Researcher: The target is an Hpt domain-containing protein from Hyphomicrobiales. Target sequence: MLIHASFGAPELSSRIGDRHLAEEEHMAKNSAPAIPADETAPVDLAHLHRYTLGNAALDKEVLDLFRQTAPGYLDGLRSADESKAWVEAAHALKGSARAIGAWKVGLIAERLERLPGGPAGVEKPGLIEELAAALAVVDRFIAVLPAPD
Starting binder sequence: MEIDERLFERIFRLFQEKRDEKKIEEVLEIYRKNGGNPRRSLAELLLYFPDDYPEVVEQIKKE

The two are predicted to dock like this:
């Protein structure tokens, strides 16, 4: 509903039967925006698996904990009125996002961490909205992962 | 034994070897808060110490 998104590209599906096999090595993104339906996932699970040593129960625990705690960091950014609290919240969210492989969330959190003016910065409202949208995507991605038990 | 418990003990020991008293106290509080549950505690360590956790895992892999 809130996400409308990702599909602005009208002729995207016209070339279905060609050259798909050799393009595994080409999974590189062409341009950051406009990729319709980034099916590769908001969370880089291969990264996460490296640090949980392939422990699926730990993967799930980490992802569930991120879902439980990320809203608090977002709320902290919205309510911070001093630079110390602002930087701490942005830094914590950046670190948590990178730990699970949520690279887009980590990038936005880094921009917030370095925002000129911090909690009084002119670009704060726009970046907070970008962060909230990216977090919602990550949350939905985690919510639909198969449960191990 | 449980892989979660072994991993937590190794990570905790490596923090002790670094002698970072503040982080040692934070790890103990995390463990206590989680009722001694190693899996939940590891999840918190991964999320809240993202600069330290990967280093510790890499050291364990070399052992």
């Amino acid at each position: 509903m809130l996400i409308h998104a990702s599909f602005g590209a009208p002729e995207l599906s016209s070339r279905i039967g060609d050259r798909h096999l050799a393009e595994e090595e080409h999974m590189a993104k062409n341009s950051a925006p406009a990729i319709p339906a980034d099916e590769t996932a908001p969370v880089d699970l291969a990264h996460l698996h490296r640090y949980t040593l392939g422990n699926a129960a730990l993967d799930k625990e980490v992802l569930d904990l991120f879902r439980q705690t990320a809203p608090g960091y977002l709320d902290g950014l919205r309510s911070a009125d001093e630079s110390k609290a602002w930087v701490e919240a942005a830094h914590a969210l950046k670190g948590s996002a990178r730990a699970i492989g949520a690279w887009k969330v980590g990038l936005i959190a880094e921009r917030l961490e370095r925002l000129p003016g911090g909690p009084a910065g002119v670009e704060k409202p726009g970046l907070i909205e970008e962060l909230a949208a990216a977090l919602a995507v990550v949350d939905r991605f985690i919510a639909v992962l198969p449960a191990p038990d | 034994m449980e892989i979660d418990e072994r991993l937590f003990e190794r990570i905790f020991r490596l923090f002790q070897e670094k002698r970072d008293e503040k982080k040692i106290e934070e790890v103990l509080e995390i463990y206590r808060k989680n009722g001694g549950n190693p899996r939940r505690s590891l999840a918190e360590l991964l999320l809240y110490f993202p600069d330290d956790y990967p280093e510790v895992v890499e050291q364990i892999k070399k052992e």
Binding effects and structures in this conversation are inferred by computation, not observed. In trial 1, Ala43Val and Tyr48Ala are made together in helix 3 of the binder. How does the pair fare?

Modeller: The modelled interaction gets weaker, so the starting design remains the best design so far. Binder Ala43 lies against the target's Glu61 and Val62, and Val43 adds Leu65. Tyr48 only grazes the target's Leu65, Thr69, Tyr73 and Ser96, and Ala48 loses even that. The pose also moves: binder Ile3 and Ile60 gain contact with target Leu53, but Asp4 loses its hydrogen bond to Asn55, and Arg39 comes away from Ala57 and Leu58. Those losses may outweigh the gains, though the two replacements can't be separated.

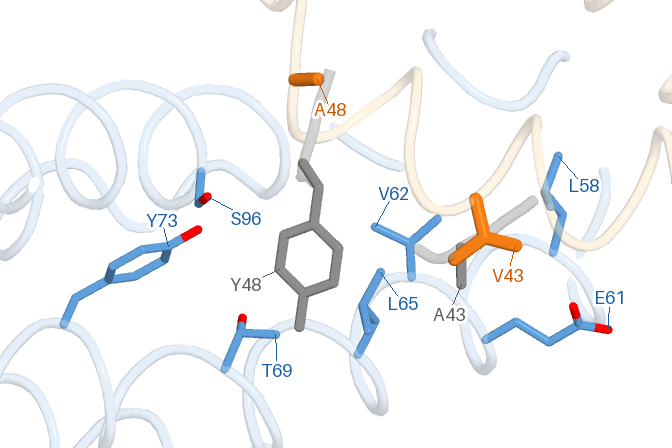
Close-up of Ala43Val and Tyr48Ala, with the old side chains in gray, the new ones in orange and target residues including Glu61, Val62 and Leu65 in blue. In every panel, a dashed line is a polar contact in that particular model; some don't hold up in repeat predictions, and the text doesn't count them.

Researcher: Trial 2 goes back to the starting design and combines Leu7Tyr in helix 1 with Arg39Asp in helix 3. What is the outcome?

Modeller: The predicted effect is negative, and neither replacement is kept. In the best design so far, binder Leu7 sits against target Leu53, while Arg39 covers the target's Ala57, Leu58 and Glu61. The variant's placement is too uncertain for its new contacts to be read. One likely problem is charge: Asp39 would put a negative group where a positive one had neighboured the target's acidic Glu61. How much Tyr7 contributes is unknown.

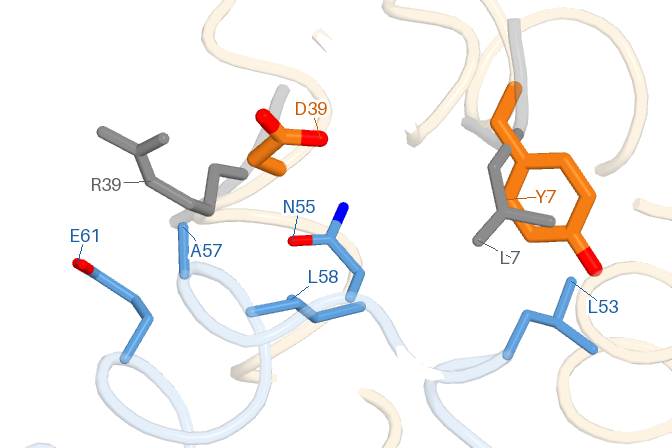
Close-up of Arg39Asp and Leu7Tyr, with the variant laid onto the earlier design's pose and target residues including Leu53, Leu58 and Glu61 drawn.

Researcher: Trial 3 changes two leucines in helix 3, with Leu42Gln and Leu46Val. Does binding change?

Modeller: The pair is predicted to be neutral, so the best design so far stays as it is. Binder Leu42 touches target Leu58, and Gln42 still does, despite being polar. Leu46 reaches the target's Val62 and Ala99, whereas the shorter Val46 keeps only Val62. The pose shifts as well. The contacts don't show whether both replacements are tolerated or whether one offsets the other.

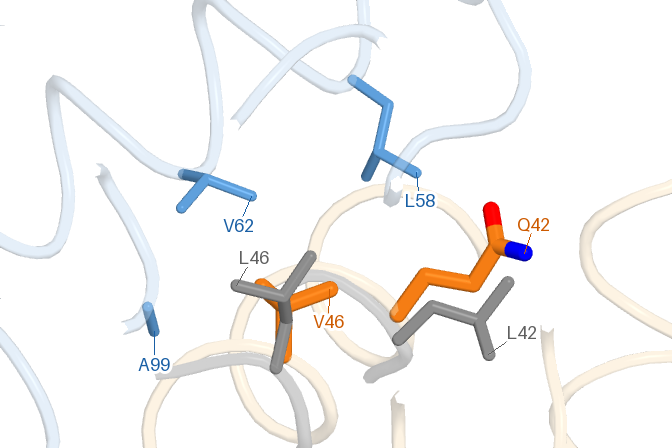
Close-up of Leu46Val and Leu42Gln, with the old binder laid onto the new pose and target residues Leu58, Val62 and Ala99 drawn.

Researcher: In trial 4, Asp4Thr in helix 1 is paired with Val57Leu in helix 4. How does this compare with the best design so far?

Modeller: It is expected to be a weaker binder, and the starting design still leads. Binder Asp4 makes a hydrogen bond to target Asn55, while Thr4 merely brushes that residue. Leu57 keeps the contacts Val57 had with the target's Tyr51 and Leu53, so its extra bulk brings no new partner. Elsewhere, binder Leu46 trades target Ala99 for Leu58. The lost hydrogen bond may matter, but this trial doesn't isolate it.

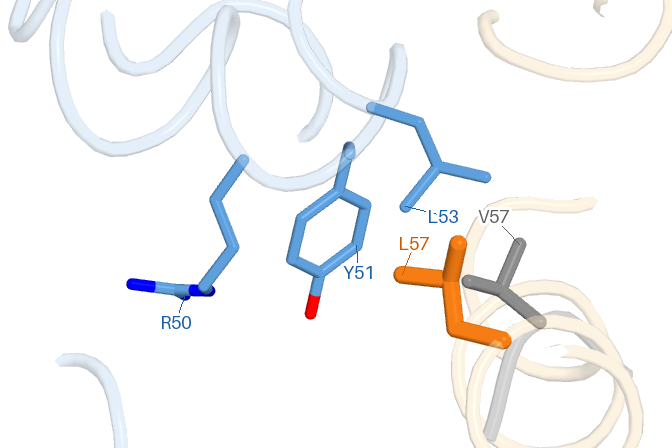
Close-up of Val57Leu, with the old binder laid onto the new pose and target residues Arg50, Tyr51 and Leu53 drawn.

Researcher: Trial 5 brings in Ile3Met in helix 1 and Arg40Lys in helix 3. What do the predictions say?

Modeller: The modelled interaction gets stronger, and both replacements carry forward in the new best design so far. Binder Ile3 had only glanced off target Asn55, whereas Met3 settles against target Leu53, a match of two nonpolar side chains. Lys40 keeps Arg40's contact and salt bridge with target Glu61 but gives up a hydrogen bond to Gln68. The new nonpolar contact plausibly helps, although the pose shifts and the credit can't be divided.

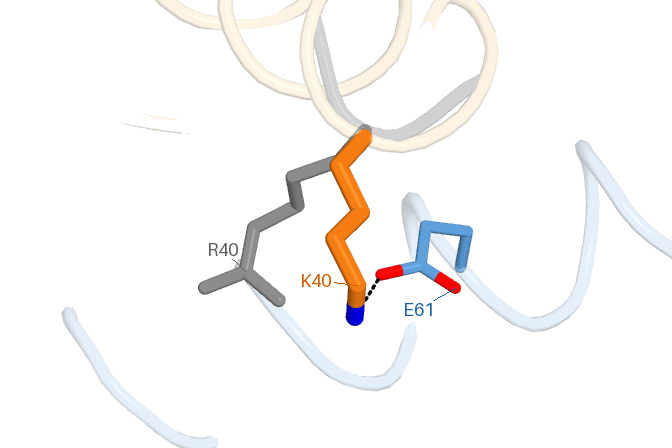
Close-up of Arg40Lys, with the old binder laid onto the new pose and target residue Glu61 drawn.

Researcher: Building on that design, trial 6 combines Glu9Lys in helix 1 with Ala43Val in helix 3. What happens?

Modeller: The pair is predicted to be strongly deleterious, and neither replacement is kept. Binder Glu9 touches target Leu12, but Lys9 finds no lasting partner. Val43 again adds target Leu65 to Glu61 and Val62. Around them the pose rearranges: binder Arg39 gains a salt bridge with target Glu61 but leaves Ala57, while Lys40 loses both its salt bridge and its contact with Glu61. One charged pairing seems to replace another, which alone doesn't explain so large a drop.

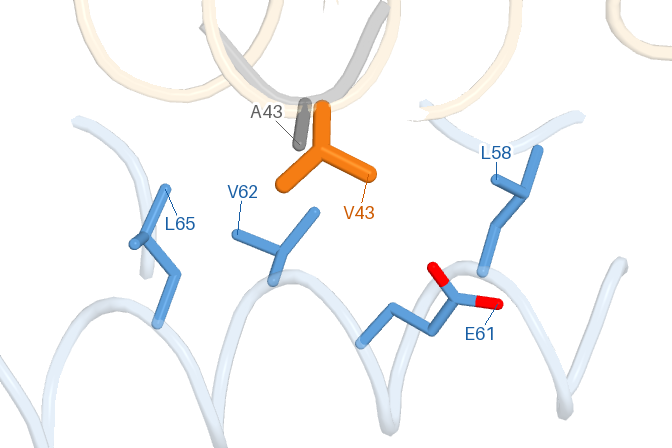
Close-up of Ala43Val, with the old binder laid onto the new pose and target residues Leu58, Glu61, Val62 and Leu65 drawn.

Researcher: Trial 7 tries another residue at position 9, Glu9Ile, alongside Leu28Asp in helix 2. Where does that leave binding?

Modeller: Little changes: the pair is predicted to be neutral, and the design from trial 5 stays in place. Binder Glu9 loses its contact with target Leu12 when it becomes Ile9. Leu28 has only a fleeting touch on target Leu2, and Asp28 has no steady one. These contacts may be dispensable, though the pose moves and the two effects could also cancel.

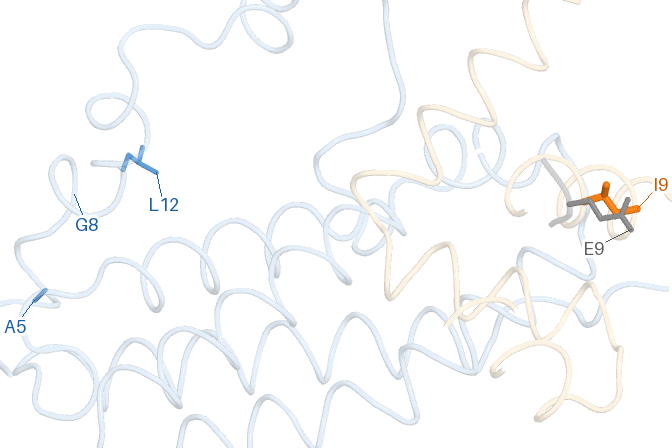
Close-up of Glu9Ile, with target residues Ala5, Gly8 and Leu12 drawn.

Researcher: Trial 8 turns to helix 4, with Tyr53Leu and Lys61Pro. What is the result?

Modeller: The pair is predicted to diminish binding, so both original residues remain. Binder Tyr53 rests on target Tyr51 and hydrogen-bonds to its backbone, and Leu53 has no lasting contact. Lys61 lies against target Leu53 and bonds to the backbone of Arg50, despite the like charge nearby, and Pro61 loses all of this. Binder Leu46 gains Tyr51 and Leu58 but leaves Ala99. Arg39 also loses Leu58, and Pro54 loses Tyr51. Leucine can't replace tyrosine's polar group, which may be part of the cost.

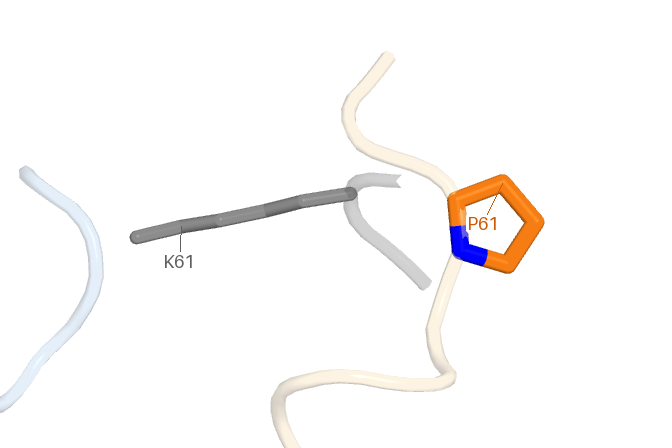
Close-up of Lys61Pro, with the old binder laid onto the new pose and no target residue close enough to be drawn.

Researcher: Trial 9 puts isoleucine at two helix 3 positions, Arg39Ile and Ala43Ile. How does it do?

Modeller: It is expected to be a much weaker binder, and the best design so far is unchanged. Before the replacements, binder Arg39 covers the target's Ala57, Leu58 and Glu61, and Ala43 sits against Glu61 and Val62. Afterwards the predicted placement is unreliable, so no new contacts can be described. Ile39 removes a positive charge from the neighbourhood of acidic Glu61, a plausible part of the loss, but Ile43 changes at the same time.

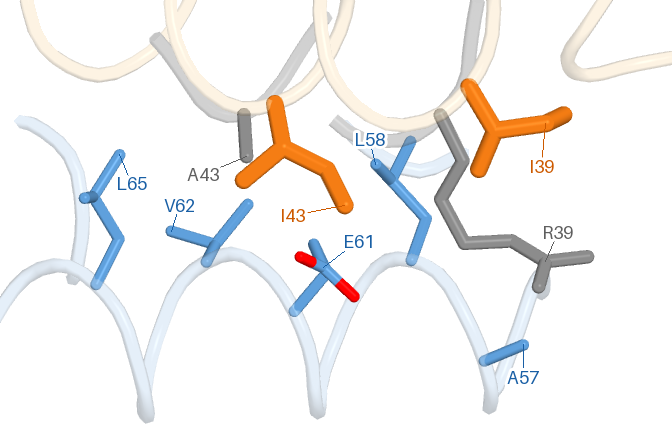
Close-up of Ala43Ile and Arg39Ile, with the variant laid onto the earlier design's pose and target residues including Leu58, Glu61 and Val62 drawn.

Researcher: Trial 10 introduces two aromatic residues, Glu9Tyr in helix 1 and Glu63Trp at the loop end of the chain. What follows?

Modeller: The predicted effect is strongly negative, and both glutamates stay. Binder Tyr9 lacks the contact Glu9 has with target Leu12. Trp63 does gain target Leu53, where Glu63 only skims Ile16. Meanwhile the pose shifts, costing Lys40 its salt bridge with target Glu61 and Leu46 its contacts with Val62 and Ala99. Leu46 picks up Tyr51 instead, including a hydrogen bond from its backbone, and Tyr48 bonds to Thr69. The new aromatic contact apparently doesn't repay those losses.

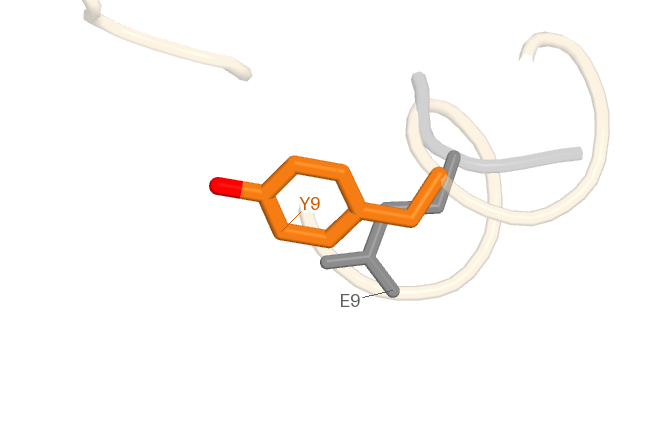
Close-up of Glu9Tyr, with the old binder laid onto the new pose and no target residue close enough to be drawn.

Researcher: Trial 11 returns to Asp4Thr, now with Leu42Val in helix 3. What is the effect on the trial 5 design?

Modeller: The pair is predicted to boost binding by a large margin, and both replacements carry forward in the new best design so far. Binder Asp4 gives up its hydrogen bond to target Asn55, with Thr4 only lightly touching Asn55 and Leu58. Val42 preserves Leu42's contact with target Leu58. As the pose shifts, binder Ile60 gains target Leu53. That added nonpolar contact may help, but it seems modest beside the size of the gain, and neither replacement can claim the credit.

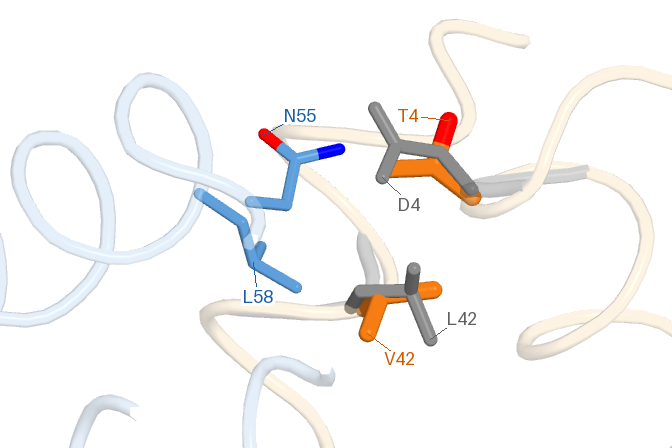
Close-up of Asp4Thr and Leu42Val, with the old binder laid onto the new pose and target residues Asn55 and Leu58 drawn.

Researcher: From this design, trial 12 makes Ile30Val in helix 2 and Ala43Leu in helix 3. What is predicted?

Modeller: A much weaker interaction is predicted, so the trial 11 design is retained. Binder Ile30 has no lasting contact with the target, while Ala43 sits on the target's Glu61 and Val62. The variant has no trustworthy placement from which to read new contacts. Leu43 is far bulkier than alanine and may crowd this close-fitting spot, though Ile30Val comes along with it.

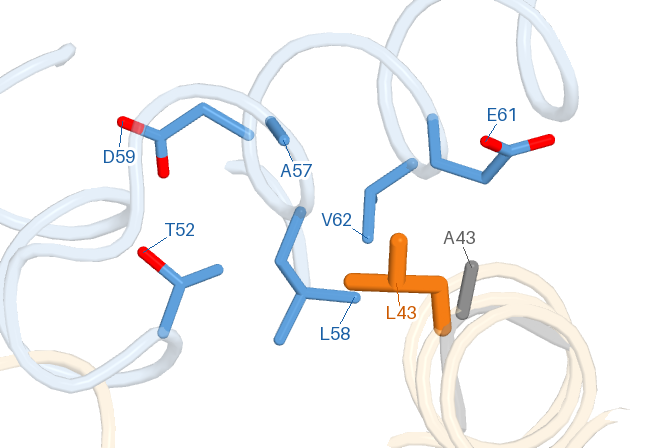
Close-up of Ala43Leu, with the variant laid onto the earlier design's pose and target residues including Leu58, Glu61 and Val62 drawn.

Researcher: Trial 13 pairs Lys23Arg in helix 2 with Leu47Asn in helix 3. How does binding respond?

Modeller: The pair is expected to weaken binding greatly, and neither replacement is adopted. Binder Lys23 has no steady target contact. Leu47, by contrast, meets the target's Val62, Leu65, Phe66 and Ser96. The variant's pose is again too uncertain to interpret. Asn47 would offer a shorter, polar side chain to a largely nonpolar surface, which probably suits it poorly.

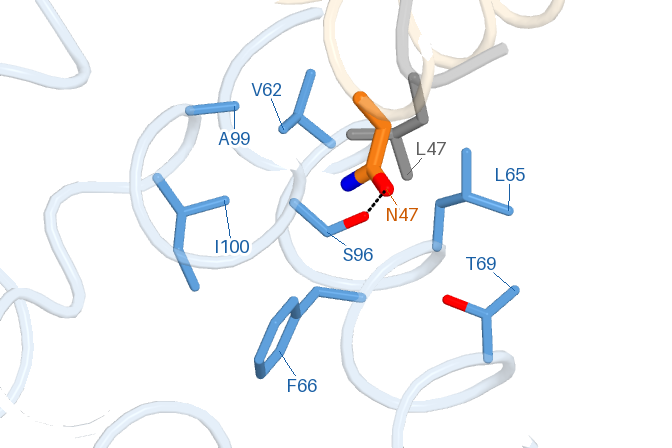
Close-up of Leu47Asn, with target residues including Val62, Leu65, Phe66 and Ser96 drawn.

Researcher: Trial 14 has Lys33Val in helix 2 and Lys40Glu in helix 3. Does the design improve or decline?

Modeller: It declines: the modelled interaction gets weaker, and both lysines remain. Binder Lys33 has no lasting contact, and Val33 barely meets target Leu2. Lys40 forms a salt bridge with target Glu61, whereas Glu40 still lies beside that residue with the same negative charge. Repulsion there is a likely contributor, even with Lys33Val present.

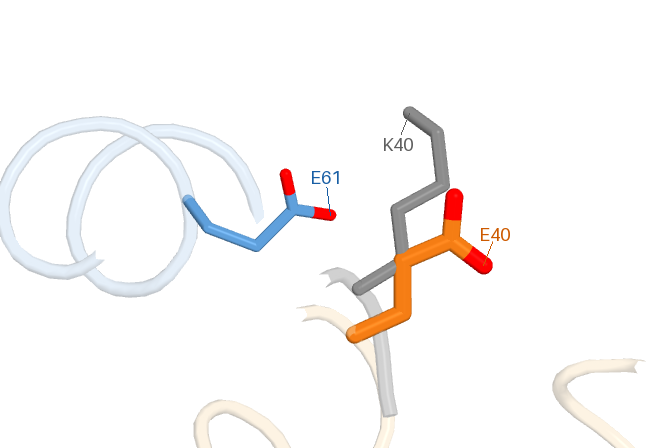
Close-up of Lys40Glu, with target residue Glu61 drawn.

Researcher: Trial 15 changes two helix 3 residues, Glu44Arg and Leu47Ala. What comes of it?

Modeller: It is predicted to be highly deleterious, leaving the best design so far intact. Binder Arg44 keeps Glu44's contact with target Leu65. Ala47 holds on to Ser96 but loses Val62, Leu65 and Phe66, and Lys40's salt bridge with target Glu61 disappears as the pose moves. The smaller side chain at 47 probably leaves nonpolar target surface uncovered, though Glu44Arg may also contribute.

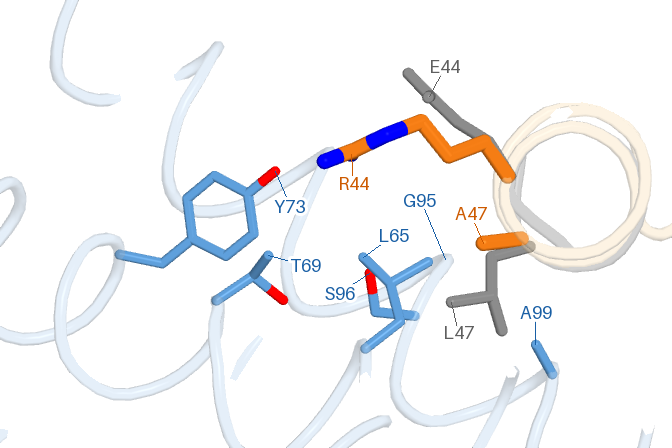
Close-up of Leu47Ala and Glu44Arg, with the old binder laid onto the new pose and target residues including Leu65, Ser96 and Ala99 drawn.

Researcher: Trial 16 stays within helix 2, with Ile30Phe and Lys33Arg. What do these do?

Modeller: Together they are predicted to be deleterious, so both are dropped. Neither binder position has a lasting target contact before or after. The pose nevertheless shifts, and binder Ile60 loses target Leu53. That loss may contribute, but the contacts don't show why changes in helix 2 would cause it.

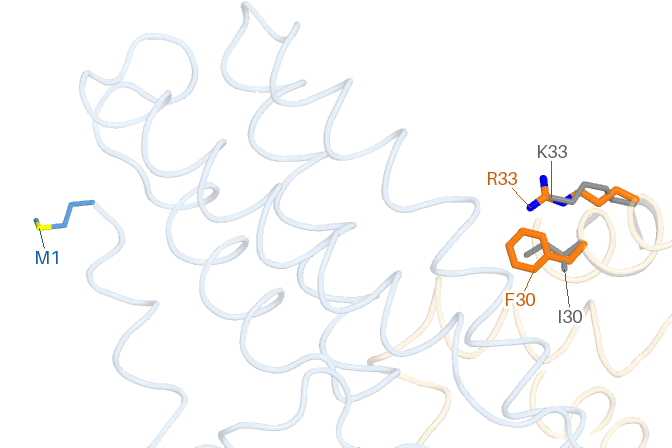
Close-up of Lys33Arg and Ile30Phe, with target residue Met1 drawn.

Researcher: Trial 17 combines Leu7Val in helix 1 with Asn37Ser in a loop. What is the outcome?

Modeller: The pair is predicted to diminish binding sharply, and the trial 11 design holds. Binder Leu7 rests firmly on target Leu53, but the shorter Val7 hardly reaches it. Position 37 lacks steady contact either way. Ile60 also leaves Leu53, and Lys40 loses its salt bridge with Glu61. New contacts from Leu46 and Glu58 to target Tyr51 don't appear to compensate. Reduced nonpolar cover over Leu53 is a reasonable partial explanation.

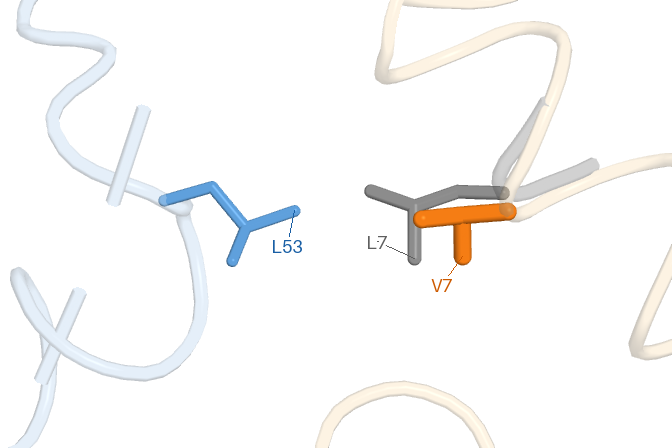
Close-up of Leu7Val, with the old binder laid onto the new pose and target residue Leu53 drawn.

Researcher: Trial 18 tests Lys40Glu again, this time with Glu2Ala near the start of the chain. How does it compare?

Modeller: It is expected to be a weaker binder, and neither replacement is retained. Binder Glu2 has just a slight touch on target Asn55, which Ala2 loses. Glu40 loses Lys40's salt bridge and close contact with target Glu61, leaving two like charges near each other. With a different partner from trial 14, the charge reversal again coincides with a predicted loss.

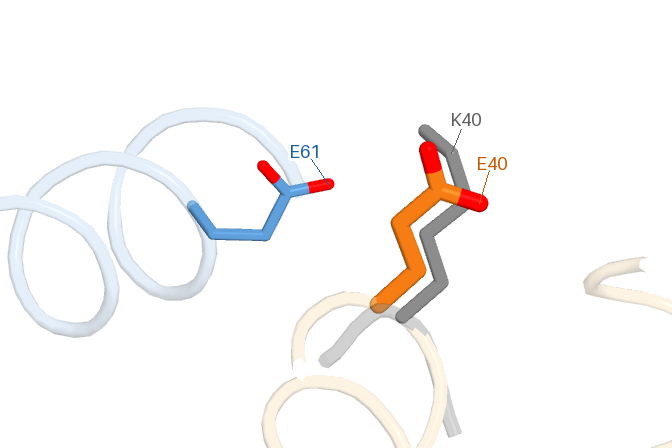
Close-up of Lys40Glu, with target residue Glu61 drawn.

Researcher: Trial 19 makes Arg39Leu and Tyr48Trp, both in helix 3. What is the verdict?

Modeller: The predicted effect is strongly negative, so neither is carried forward. Binder Leu39 still covers the target's Ala57, Leu58 and Glu61, but without arginine's charge. Tyr48 has no steady contact, whereas Trp48 meets Leu12, Arg15, Thr69 and Tyr73, and its backbone bonds to Arg15, as does that of Leu47. Lys40, however, no longer rests on Glu61. Losing positive charge near Glu61 may hurt, but the new contacts leave the size of the drop largely unexplained.

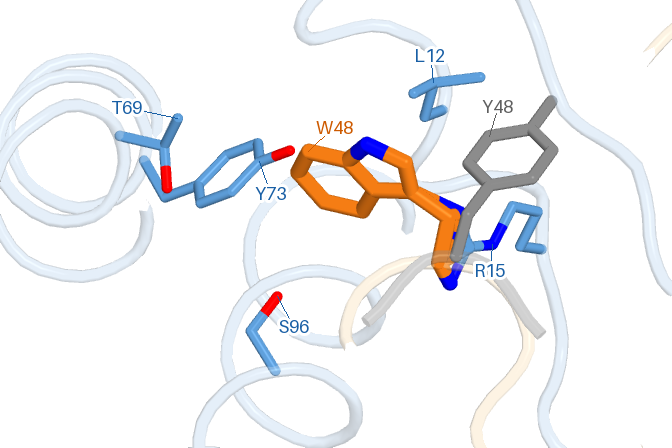
Close-up of Tyr48Trp, with the old binder laid onto the new pose and target residues including Leu12, Arg15, Thr69 and Tyr73 drawn.

Researcher: Which design finishes as the overall best, and what does this target want from a binder?

Modeller: The trial 11 design is the overall best, predicted to bind far more strongly than the start. It carries Ile3Met, Asp4Thr, Arg40Lys and Leu42Val. Final binder sequence: MEMTERLFERIFRLFQEKRDEKKIEEVLEIYRKNGGNPRKSVAELLLYFPDDYPEVVEQIKKE

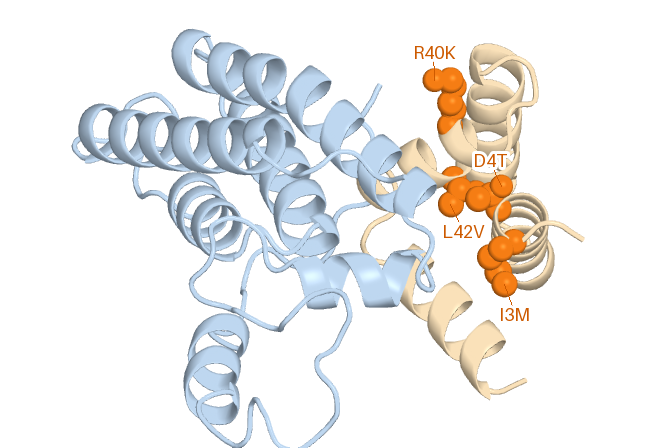
The whole final complex, with the target in pale blue, the binder in pale orange and the side chains that differ from the start as orange spheres.

Modeller: The predictions favor nonpolar cover over target Leu53, supplied by binder Met3, Leu7, Val57 and Ile60, with help from Lys61. Both replacements of Leu7 accompany losses. Leu47 appears to be the central nonpolar contact in helix 3, reaching Val62, Leu65, Phe66 and Ser96, and shortening it or making it polar goes with large drops.

Near target Glu61, the predictions favor positive charge at binder positions 39 and 40. Lysine serves at 40, while glutamate there accompanies a loss twice. Position 43 seems to want small alanine, since valine, isoleucine and leucine all appear in weaker variants. Val42 suits target Leu58, and Tyr53 and Pro54 cover Tyr51.

Every trial changes two residues, so these lessons remain tentative. Asp4Thr, for instance, appears in both a losing and a winning pair. Extra contacts aren't enough either: Trp48 and Trp63 gain them in variants predicted to be much weaker. What the predictions favor is keeping the Leu53 and Glu61 contacts together, and avoiding bulk at 43, negative charge at 40 and a smaller or polar residue at 47.